Mutations in a nanobody against a histidine phosphatase family protein

The target is a histidine phosphatase family protein from Sphingomonadales: MTGFTLHLLRHGAPALTGRMLGRTDCAETAEGVAACLDQTEELDFARLVSSPLRRAAAAADAIARRGGMTVTLDPRWREIDFGDWDGLSSADVDGDALGRFWNDPDMHAPPGGERWSTLTTRIAAAIDDIHEDTLVVTHGGAMRATLAVLFGFGQAQLWAFDLPYASVLSLRIWPGTLRQAQIIGLWP

The starting nanobody, numbered sequentially along its chain, is: DVQLVESGGGLVQPGGSLRLSCAASGRTSSIIAMGWFRQAPGKEREFIGAILFDDDSEYYAVSEKGRFTISRDNSKNTLYLQMNSLRPEDTAVYYCAAEKGVSPVNTAKFYDYWGQGTLVTVSS

The two are predicted to dock like this:
Amino acid sequence: MTGFTLHLLRHGAPALTGRMLGRTDCAETAEGVAACLDQTEELDFARLVSSPLRRAAAAADAIARRGGMTVTLDPRWREIDFGDWDGLSSADVDGDALGRFWNDPDMHAPPGGERWSTLTTRIAAAIDDIHEDTLVVTHGGAMRATLAVLFGFGQAQLWAFDLPYASVLSLRIWPGTLRQAQIIGLWP
Amino acid sequence: DVQLVESGGGLVQPGGSLRLSCAASGRTSSIIAMGWFRQAPGKEREFIGAILFDDDSEYYAVSEKGRFTISRDNSKNTLYLQMNSLRPEDTAVYYCAAEKGVSPVNTAKFYDYWGQGTLVTVSS
Repeated sequence: MTGFTLHLLRHGAPALTGRMLGRTDCAETAEGVAACLDQTEELDFARLVSSPLRRAAAAADAIARRGGMTVTLDPRWREIDFGDWDGLSSADVDGDALGRFWNDPDMHAPPGGERWSTLTTRIAAAIDDIHEDTLVVTHGGAMRATLAVLFGFGQAQLWAFDLPYASVLSLRIWPGTLRQAQIIGLWP
Repeated sequence: DVQLVESGGGLVQPGGSLRLSCAASGRTSSIIAMGWFRQAPGKEREFIGAILFDDDSEYYAVSEKGRFTISRDNSKNTLYLQMNSLRPEDTAVYYCAAEKGVSPVNTAKFYDYWGQGTLVTVSS
């Protein structure tokens, strides 16, 4: 069975930077959308999927207009739900609680938020529905969850990947019972 | 085992407002999302917006941002679509739909249950 390419794009700079943005529907910036357009100009894909959160969906809409495509809005690609921490900076959160979250986000989910295992479960389901070359416009946490799903990476390995705004992480996937994948590019 | 019935359609002047209702009955506890679609004559069915039942988050087609609002009542058996600033191009049959699984919200084929539709005509 021939493999396909999955490109993951982190949305561009949103209106509020330096904040833990989960379900808060923070606005995009024109500069962030422009960066996403530049980073995806040379990519090949047959389908365009996006988190429905506006910081991602606005970039996806711009990319779709350029290519004459439609966007599939899939809430499984949303960022982790930060719960009570949503919209806060790290300085506004208890440092010990934040440290426990970074080290083990499944055991120490944000209060009222989403466990890491819930995120990886919904990301795994979304990946299972992809069967052709696809660009997904999404968020840093969702991109790390994709790596966890495909490669079994733990938190230490996941944080080795710098995923700035508008970065592209490109993956080759060979479907089947024993699905295989390769990281074929990371474009900051 | 889930029935959806839309109501509230009718004739309205351009610039006017209209509120559609969708009553859900049967085994409604299996539903995790509901949405509104519309279909103009000779066109494909078009997504308007959806609400997810787990956190009541709302998602809308980019083209409809700001004019249409989805809500549901306290009993969670009725979905509403508030339509404001209506235009002649909003003339269509409006459909309520529901799904049992988390899937793309703007893709009609993933919705398990559909109502029969209610006609909205925007004309002077």

All the structures and binding effects here are computed estimates, and it would take experiments to confirm them.

1. Let's talk about serine 103 to glycine, in the binder's CDR3. It is predicted to help binding, and this mutant becomes the running best. The serine only grazes the target's Asp74, Pro75 and Arg76, and the glycine does the same, so the contacts don't explain the gain. With no side chain, glycine may let the loop bend or settle against the target more easily.

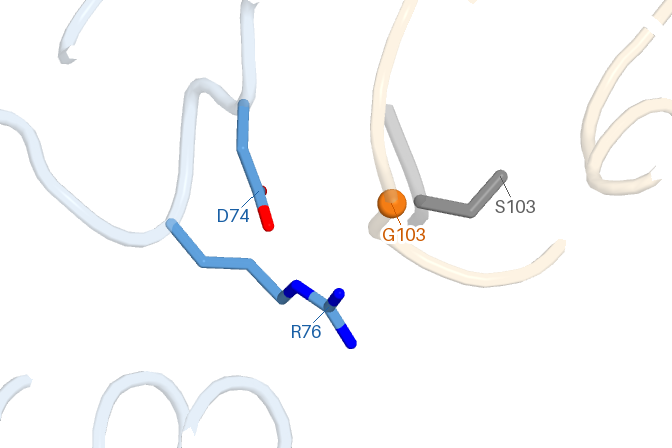
Serine 103 to glycine, with the old side chain in gray, the new residue in orange, and the target's Asp74 and Arg76 in blue. Throughout, dashed lines are the polar contacts of just the one model drawn; only those that persist from model to model count as bonds in the text.

2. From what the model says, proline 104 to asparagine, next door in CDR3, likely diminishes binding a great deal. The proline rests against the target's Thr72 and Asp74. With asparagine, the model cannot place the binder reliably, so we have no new contacts to compare and no clear cause for the loss. We keep the proline.

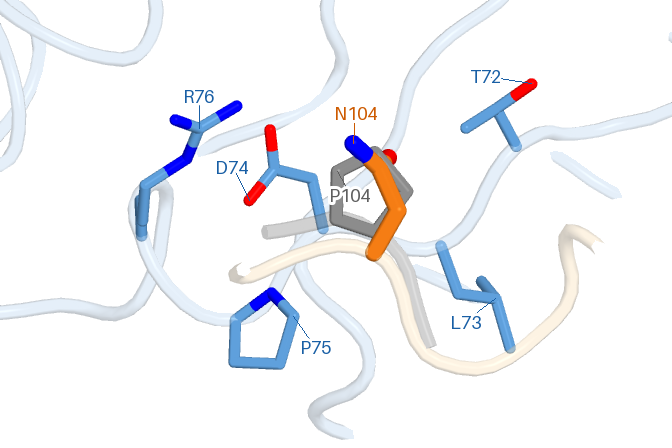
Proline 104 to asparagine, with the target's stretch from Thr72 to Arg76.

3. For the leucine 52 to tyrosine mutant, in CDR2, we'd expect binding to be far weaker than the running best's. Both side chains lie against the target's Pro75, and the binder's Tyr59 even gains a hydrogen bond to the target's Arg78. Those contacts don't account for the drop, though the larger, stiffer ring may fit poorly where leucine sits. Leucine stays.

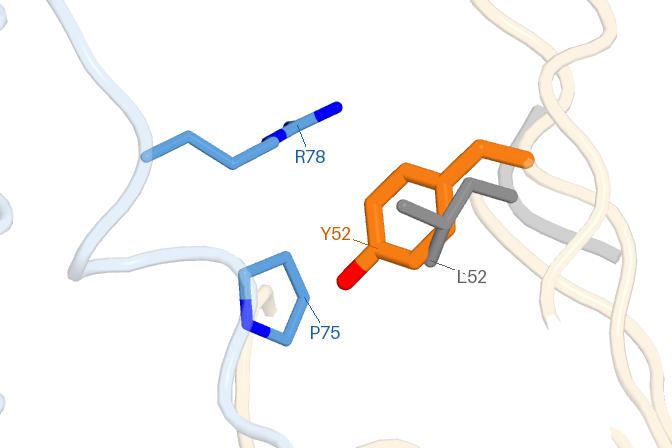
Leucine 52 to tyrosine, beside the target's Pro75 and Arg78.

4. Given valine 105 to isoleucine, in CDR3, the model would expect greatly improved binding, and we carry the mutation forward. Like valine, isoleucine makes a backbone-to-backbone hydrogen bond with the target's Leu73 and nestles against Leu73 and Pro75. Its extra carbon plausibly fills this hydrophobic patch better while preserving the branch next to the backbone. Elsewhere, the binder's Tyr59 picks up a contact with the target's Leu53 and a hydrogen bond to Arg78, which may contribute.

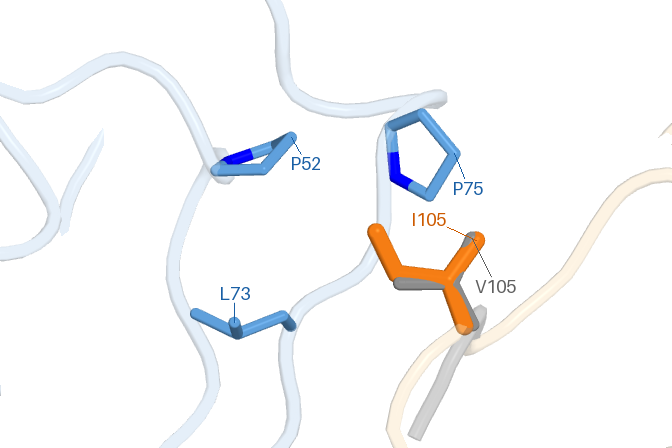
Valine 105 to isoleucine, with the target's Pro52, Leu73 and Pro75.

5. After isoleucine 105 to leucine, the predicted affinity for the target is much lower, so we keep isoleucine. The backbone hydrogen bond to the target's Leu73 survives, as does the contact with Pro75, but the side chain now leans on the target's Pro52 instead of Leu73. These two amino acids are isomers, which points to shape as the cause: leucine branches one carbon farther from the backbone.

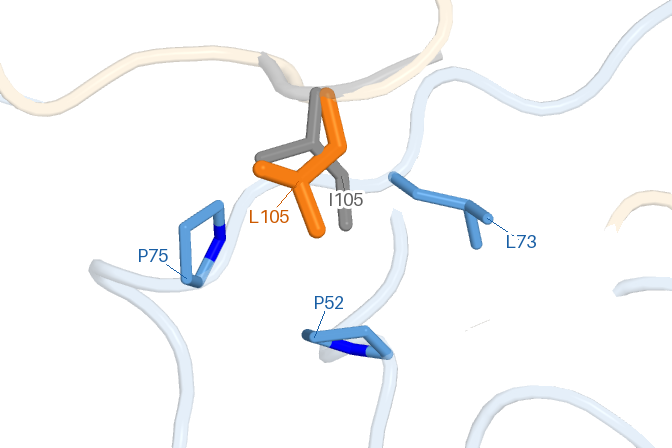
Isoleucine 105 to leucine, among the target's Pro52, Leu73 and Pro75.

6. Let's talk about phenylalanine 110 to lysine, farther along CDR3. It helps predicted binding and joins the running best. Neither residue makes lasting contact with the target, so there is no direct interaction to credit. Trading an aromatic ring for a flexible, charged side chain might change how the loop sits, but that is conjecture.

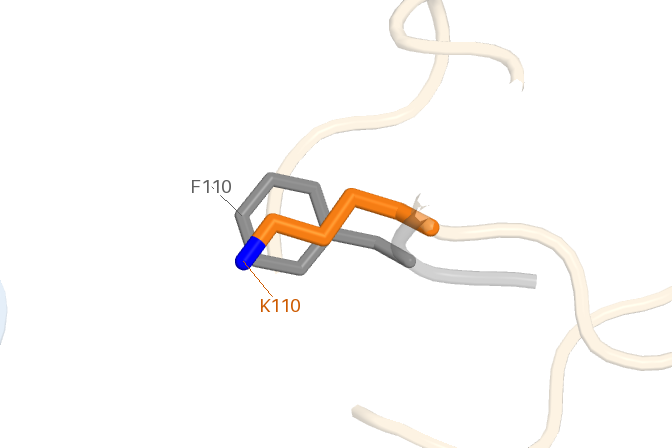
Phenylalanine 110 to lysine, with no target residue near enough to be drawn.

7. From what the model says, isoleucine 32 to tyrosine, in CDR1, likely enhances binding, and this mutant is our new running best. The isoleucine has no consistent contact with the target, whereas the tyrosine just reaches the target's Pro75. Meanwhile, the binder's Asp54 loses a salt bridge to the target's Arg78. The longer side chain may help cover the proline, although so light a touch is a thin explanation.

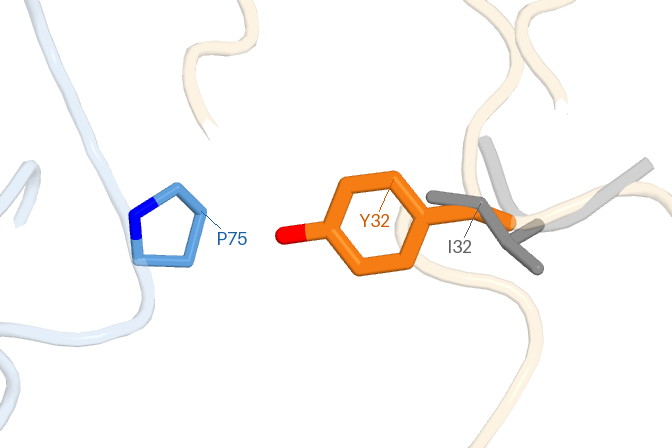
Isoleucine 32 to tyrosine, near the target's Pro75.

8. For the glycine 103 to lysine mutant, we'd expect weaker binding than the running best's. Glycine brushes the target's Asp74, Pro75 and Arg76, while lysine brushes only Pro75, and the binder's neighboring Pro104 comes away from Asp74. The salt bridge between the binder's Asp54 and the target's Arg78 returns, but apparently doesn't compensate. A long side chain here may nudge the loop out of position. Glycine stays.

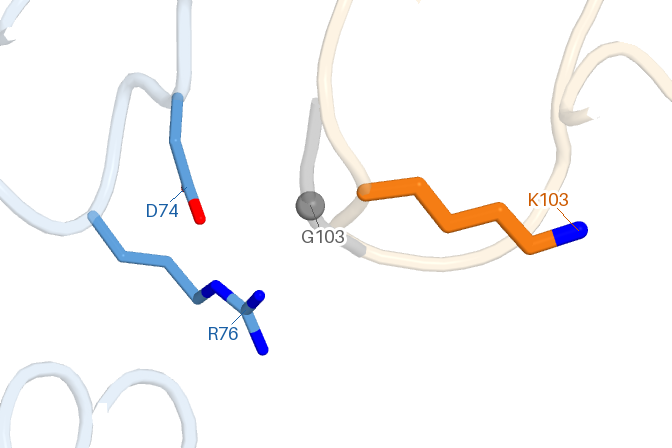
Glycine 103 to lysine, with the target's Asp74 and Arg76.

9. Given isoleucine 105 to leucine again, now with Tyr32 and Lys110 in the binder, the model would expect diminished binding. The penalty is smaller than in mutant 5, but the pattern is similar. Leucine holds the backbone hydrogen bond to the target's Leu73 and the contact with Pro75, yet gives up the packing against Leu73. That packing seems to matter in both settings, and we retain isoleucine.

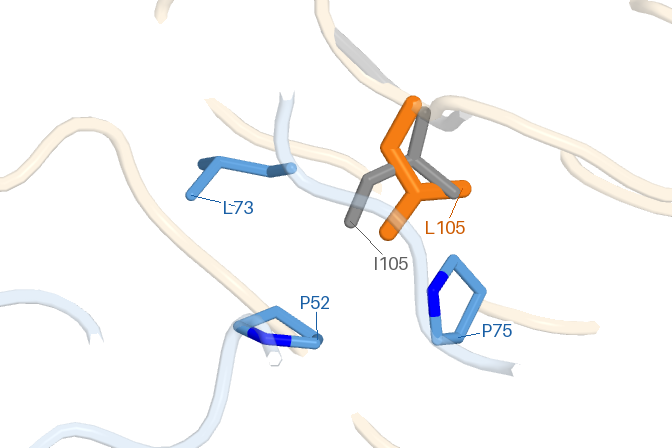
Isoleucine 105 to leucine, shown with the target's Pro52, Leu73 and Pro75.

10. After glycine 103 to glutamate, the computed affinity is lower, and the running best stands. Of glycine's light contacts, only the one with the target's Pro75 remains, and the binder's Pro104 again loses its hold on the target's Asp74. A negative side chain thus does much what the positive one does. That suggests a problem of bulk or backbone freedom more than of charge.

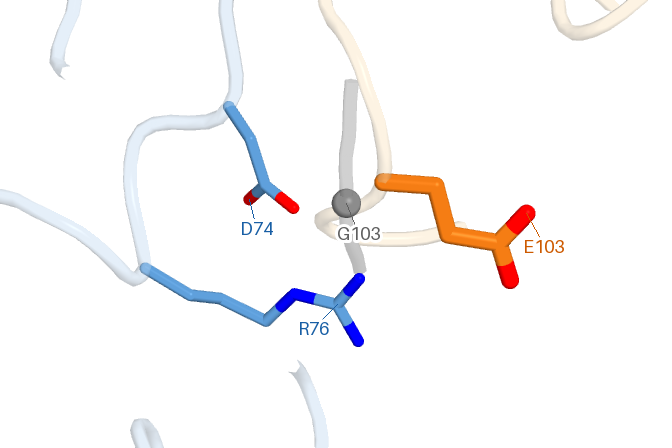
Glycine 103 to glutamate, beside the target's Asp74 and Arg76.

11. Let's talk about leucine 52 to tyrosine once more, this time in the current running best. It badly hurts predicted binding, so we leave it behind. Here the tyrosine gives up leucine's contact with the target's Pro75 and lies against Arg78 instead. Aromatic rings often pair well with arginine, but tyrosine fares poorly in either placement, which suggests that this spot prefers a more compact, aliphatic side chain.

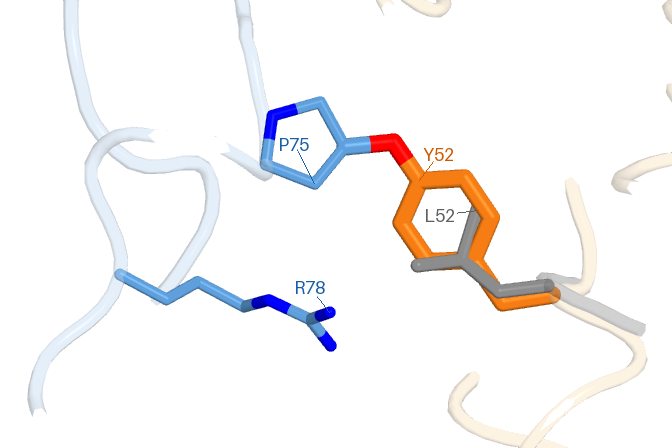
Leucine 52 to tyrosine, shown with the target's Pro75 and Arg78.

12. From what the model says, proline 104 to serine likely has little effect on binding, and the running best keeps its proline. Close packing against the target's Thr72 and Asp74 gives way to glancing contacts with Thr72, Leu73 and Asp74, while the binder's framework residue Val62 gains a contact with the target's Ala58. So the proline ring appears dispensable. The trouble in mutant 2 may lie with asparagine itself, perhaps its larger polar side chain.

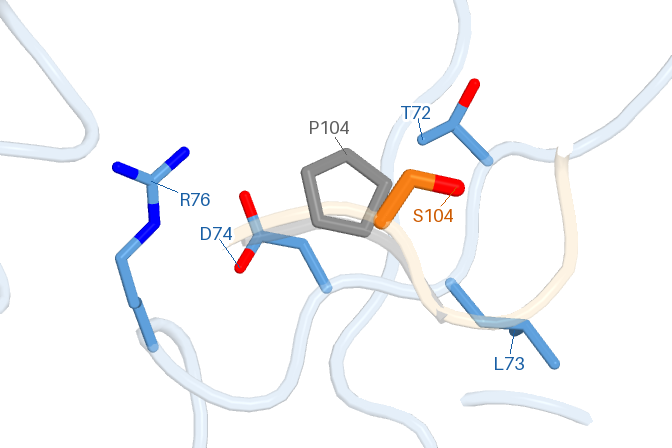
Proline 104 to serine, with the target's Thr72, Leu73, Asp74 and Arg76.

13. For the valine 102 to glutamate mutant, in CDR3, we'd expect binding on par with the running best's. Valine sits against the target's Arg76, whereas glutamate only skims it and forms no salt bridge, despite the opposite charges. A loose electrostatic attraction may offset the lost packing, or the position may simply contribute little. We stay with valine.

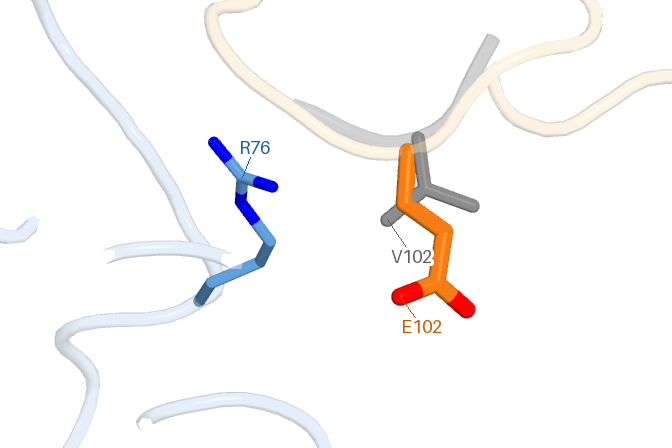
Valine 102 to glutamate, next to the target's Arg76.

14. Given leucine 52 to aspartate, the model would expect sharply diminished binding, so leucine remains. Aspartate trades the contact with the target's Pro75 for a salt bridge to Arg78. Along the way, the binder's Ser57 loses its hydrogen bond to that arginine, and the binder's Tyr59 loses contact with the target's Leu53. The new charge pair seems a poor exchange for the hydrophobic packing and the surrounding CDR2 interactions.

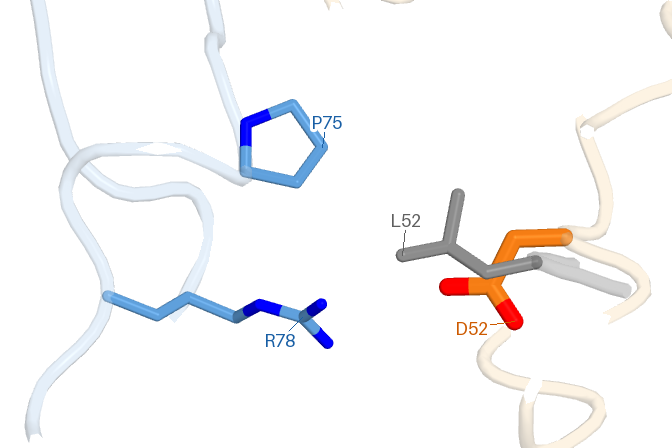
Leucine 52 to aspartate, with the target's Pro75 and Arg78.

15. After glycine 103 to leucine, the modelled affinity is far lower, and we keep glycine. Leucine presses against the target's Asp74, Pro75 and Arg76, which glycine only grazes. But the binder's Pro104 loses its packing against Asp74, just as it does with lysine and glutamate at 103. The likely reading is that a bulky side chain makes room for itself by displacing the loop, at a cost its own contacts can't repay.

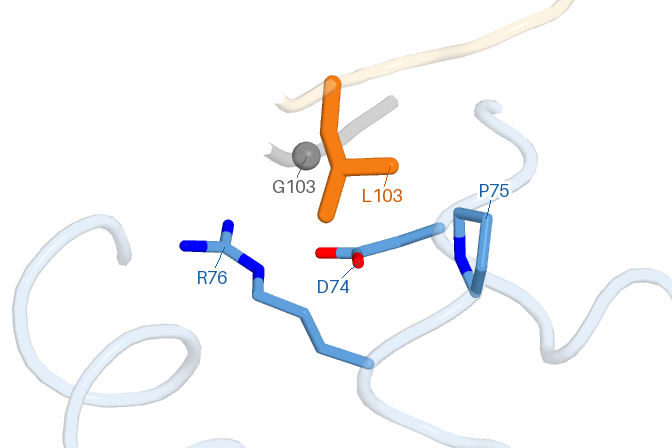
Glycine 103 to leucine, with the target's Asp74, Pro75 and Arg76.

The best design overall is mutant 7, which is predicted to bind far better than the start and has a confidently modelled interface. It combines isoleucine 32 to tyrosine, serine 103 to glycine, valine 105 to isoleucine and phenylalanine 110 to lysine.

Its sequence is: DVQLVESGGGLVQPGGSLRLSCAASGRTSSIYAMGWFRQAPGKEREFIGAILFDDDSEYYAVSEKGRFTISRDNSKNTLYLQMNSLRPEDTAVYYCAAEKGVGPINTAKKYDYWGQGTLVTVSS

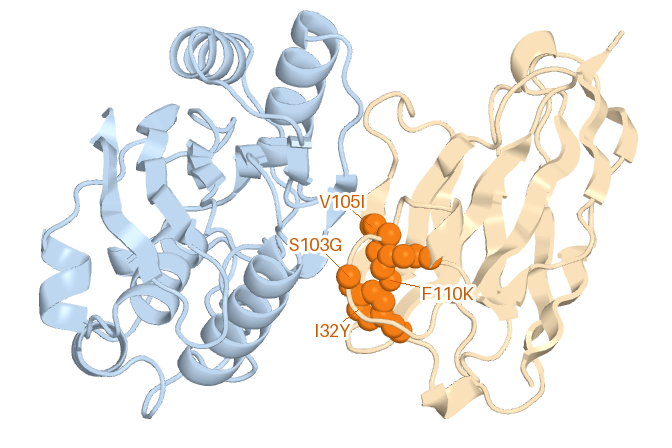
The whole final complex, with the target in pale blue, the binder in pale orange, and the side chains that differ from the start as orange spheres.

So what does this target want from a binder? The predictions favor a CDR3 that lies along the target's stretch from Val71 to Arg76. The binder's Ile105 and Asn106 hydrogen-bond to the backbone there, and isoleucine suits the hydrophobic surface of Leu73 and Pro75 better than valine or leucine does. Glycine is the favored residue at binder position 103. Position 104 accepts proline or serine, and 102 accepts valine or glutamate. The binder's Tyr32 and Lys110 are favored too, with little or no direct contact.

In CDR2, the predictions favor an aliphatic leucine at 52, against the target's Pro75. Around it, the binder's Asp55 forms salt bridges with the target's Arg23 and Arg78, and the binder's Ser57 and Tyr59 hydrogen-bond to Arg78. Tyr59 also covers the target's Pro52 and Leu53, and the binder's Val62 meets the target's helix at Ala57 and Asp61. Those four binder residues, like Asn106, are never varied here, so their roles rest on the modelled structure alone.

As for what to avoid in the binder, the predictions go against tyrosine or aspartate at 52, large side chains at 103, asparagine at 104 and leucine at 105. They favor a close fit around the target's Leu73 and Pro75 over an extra contact or salt bridge that disturbs it.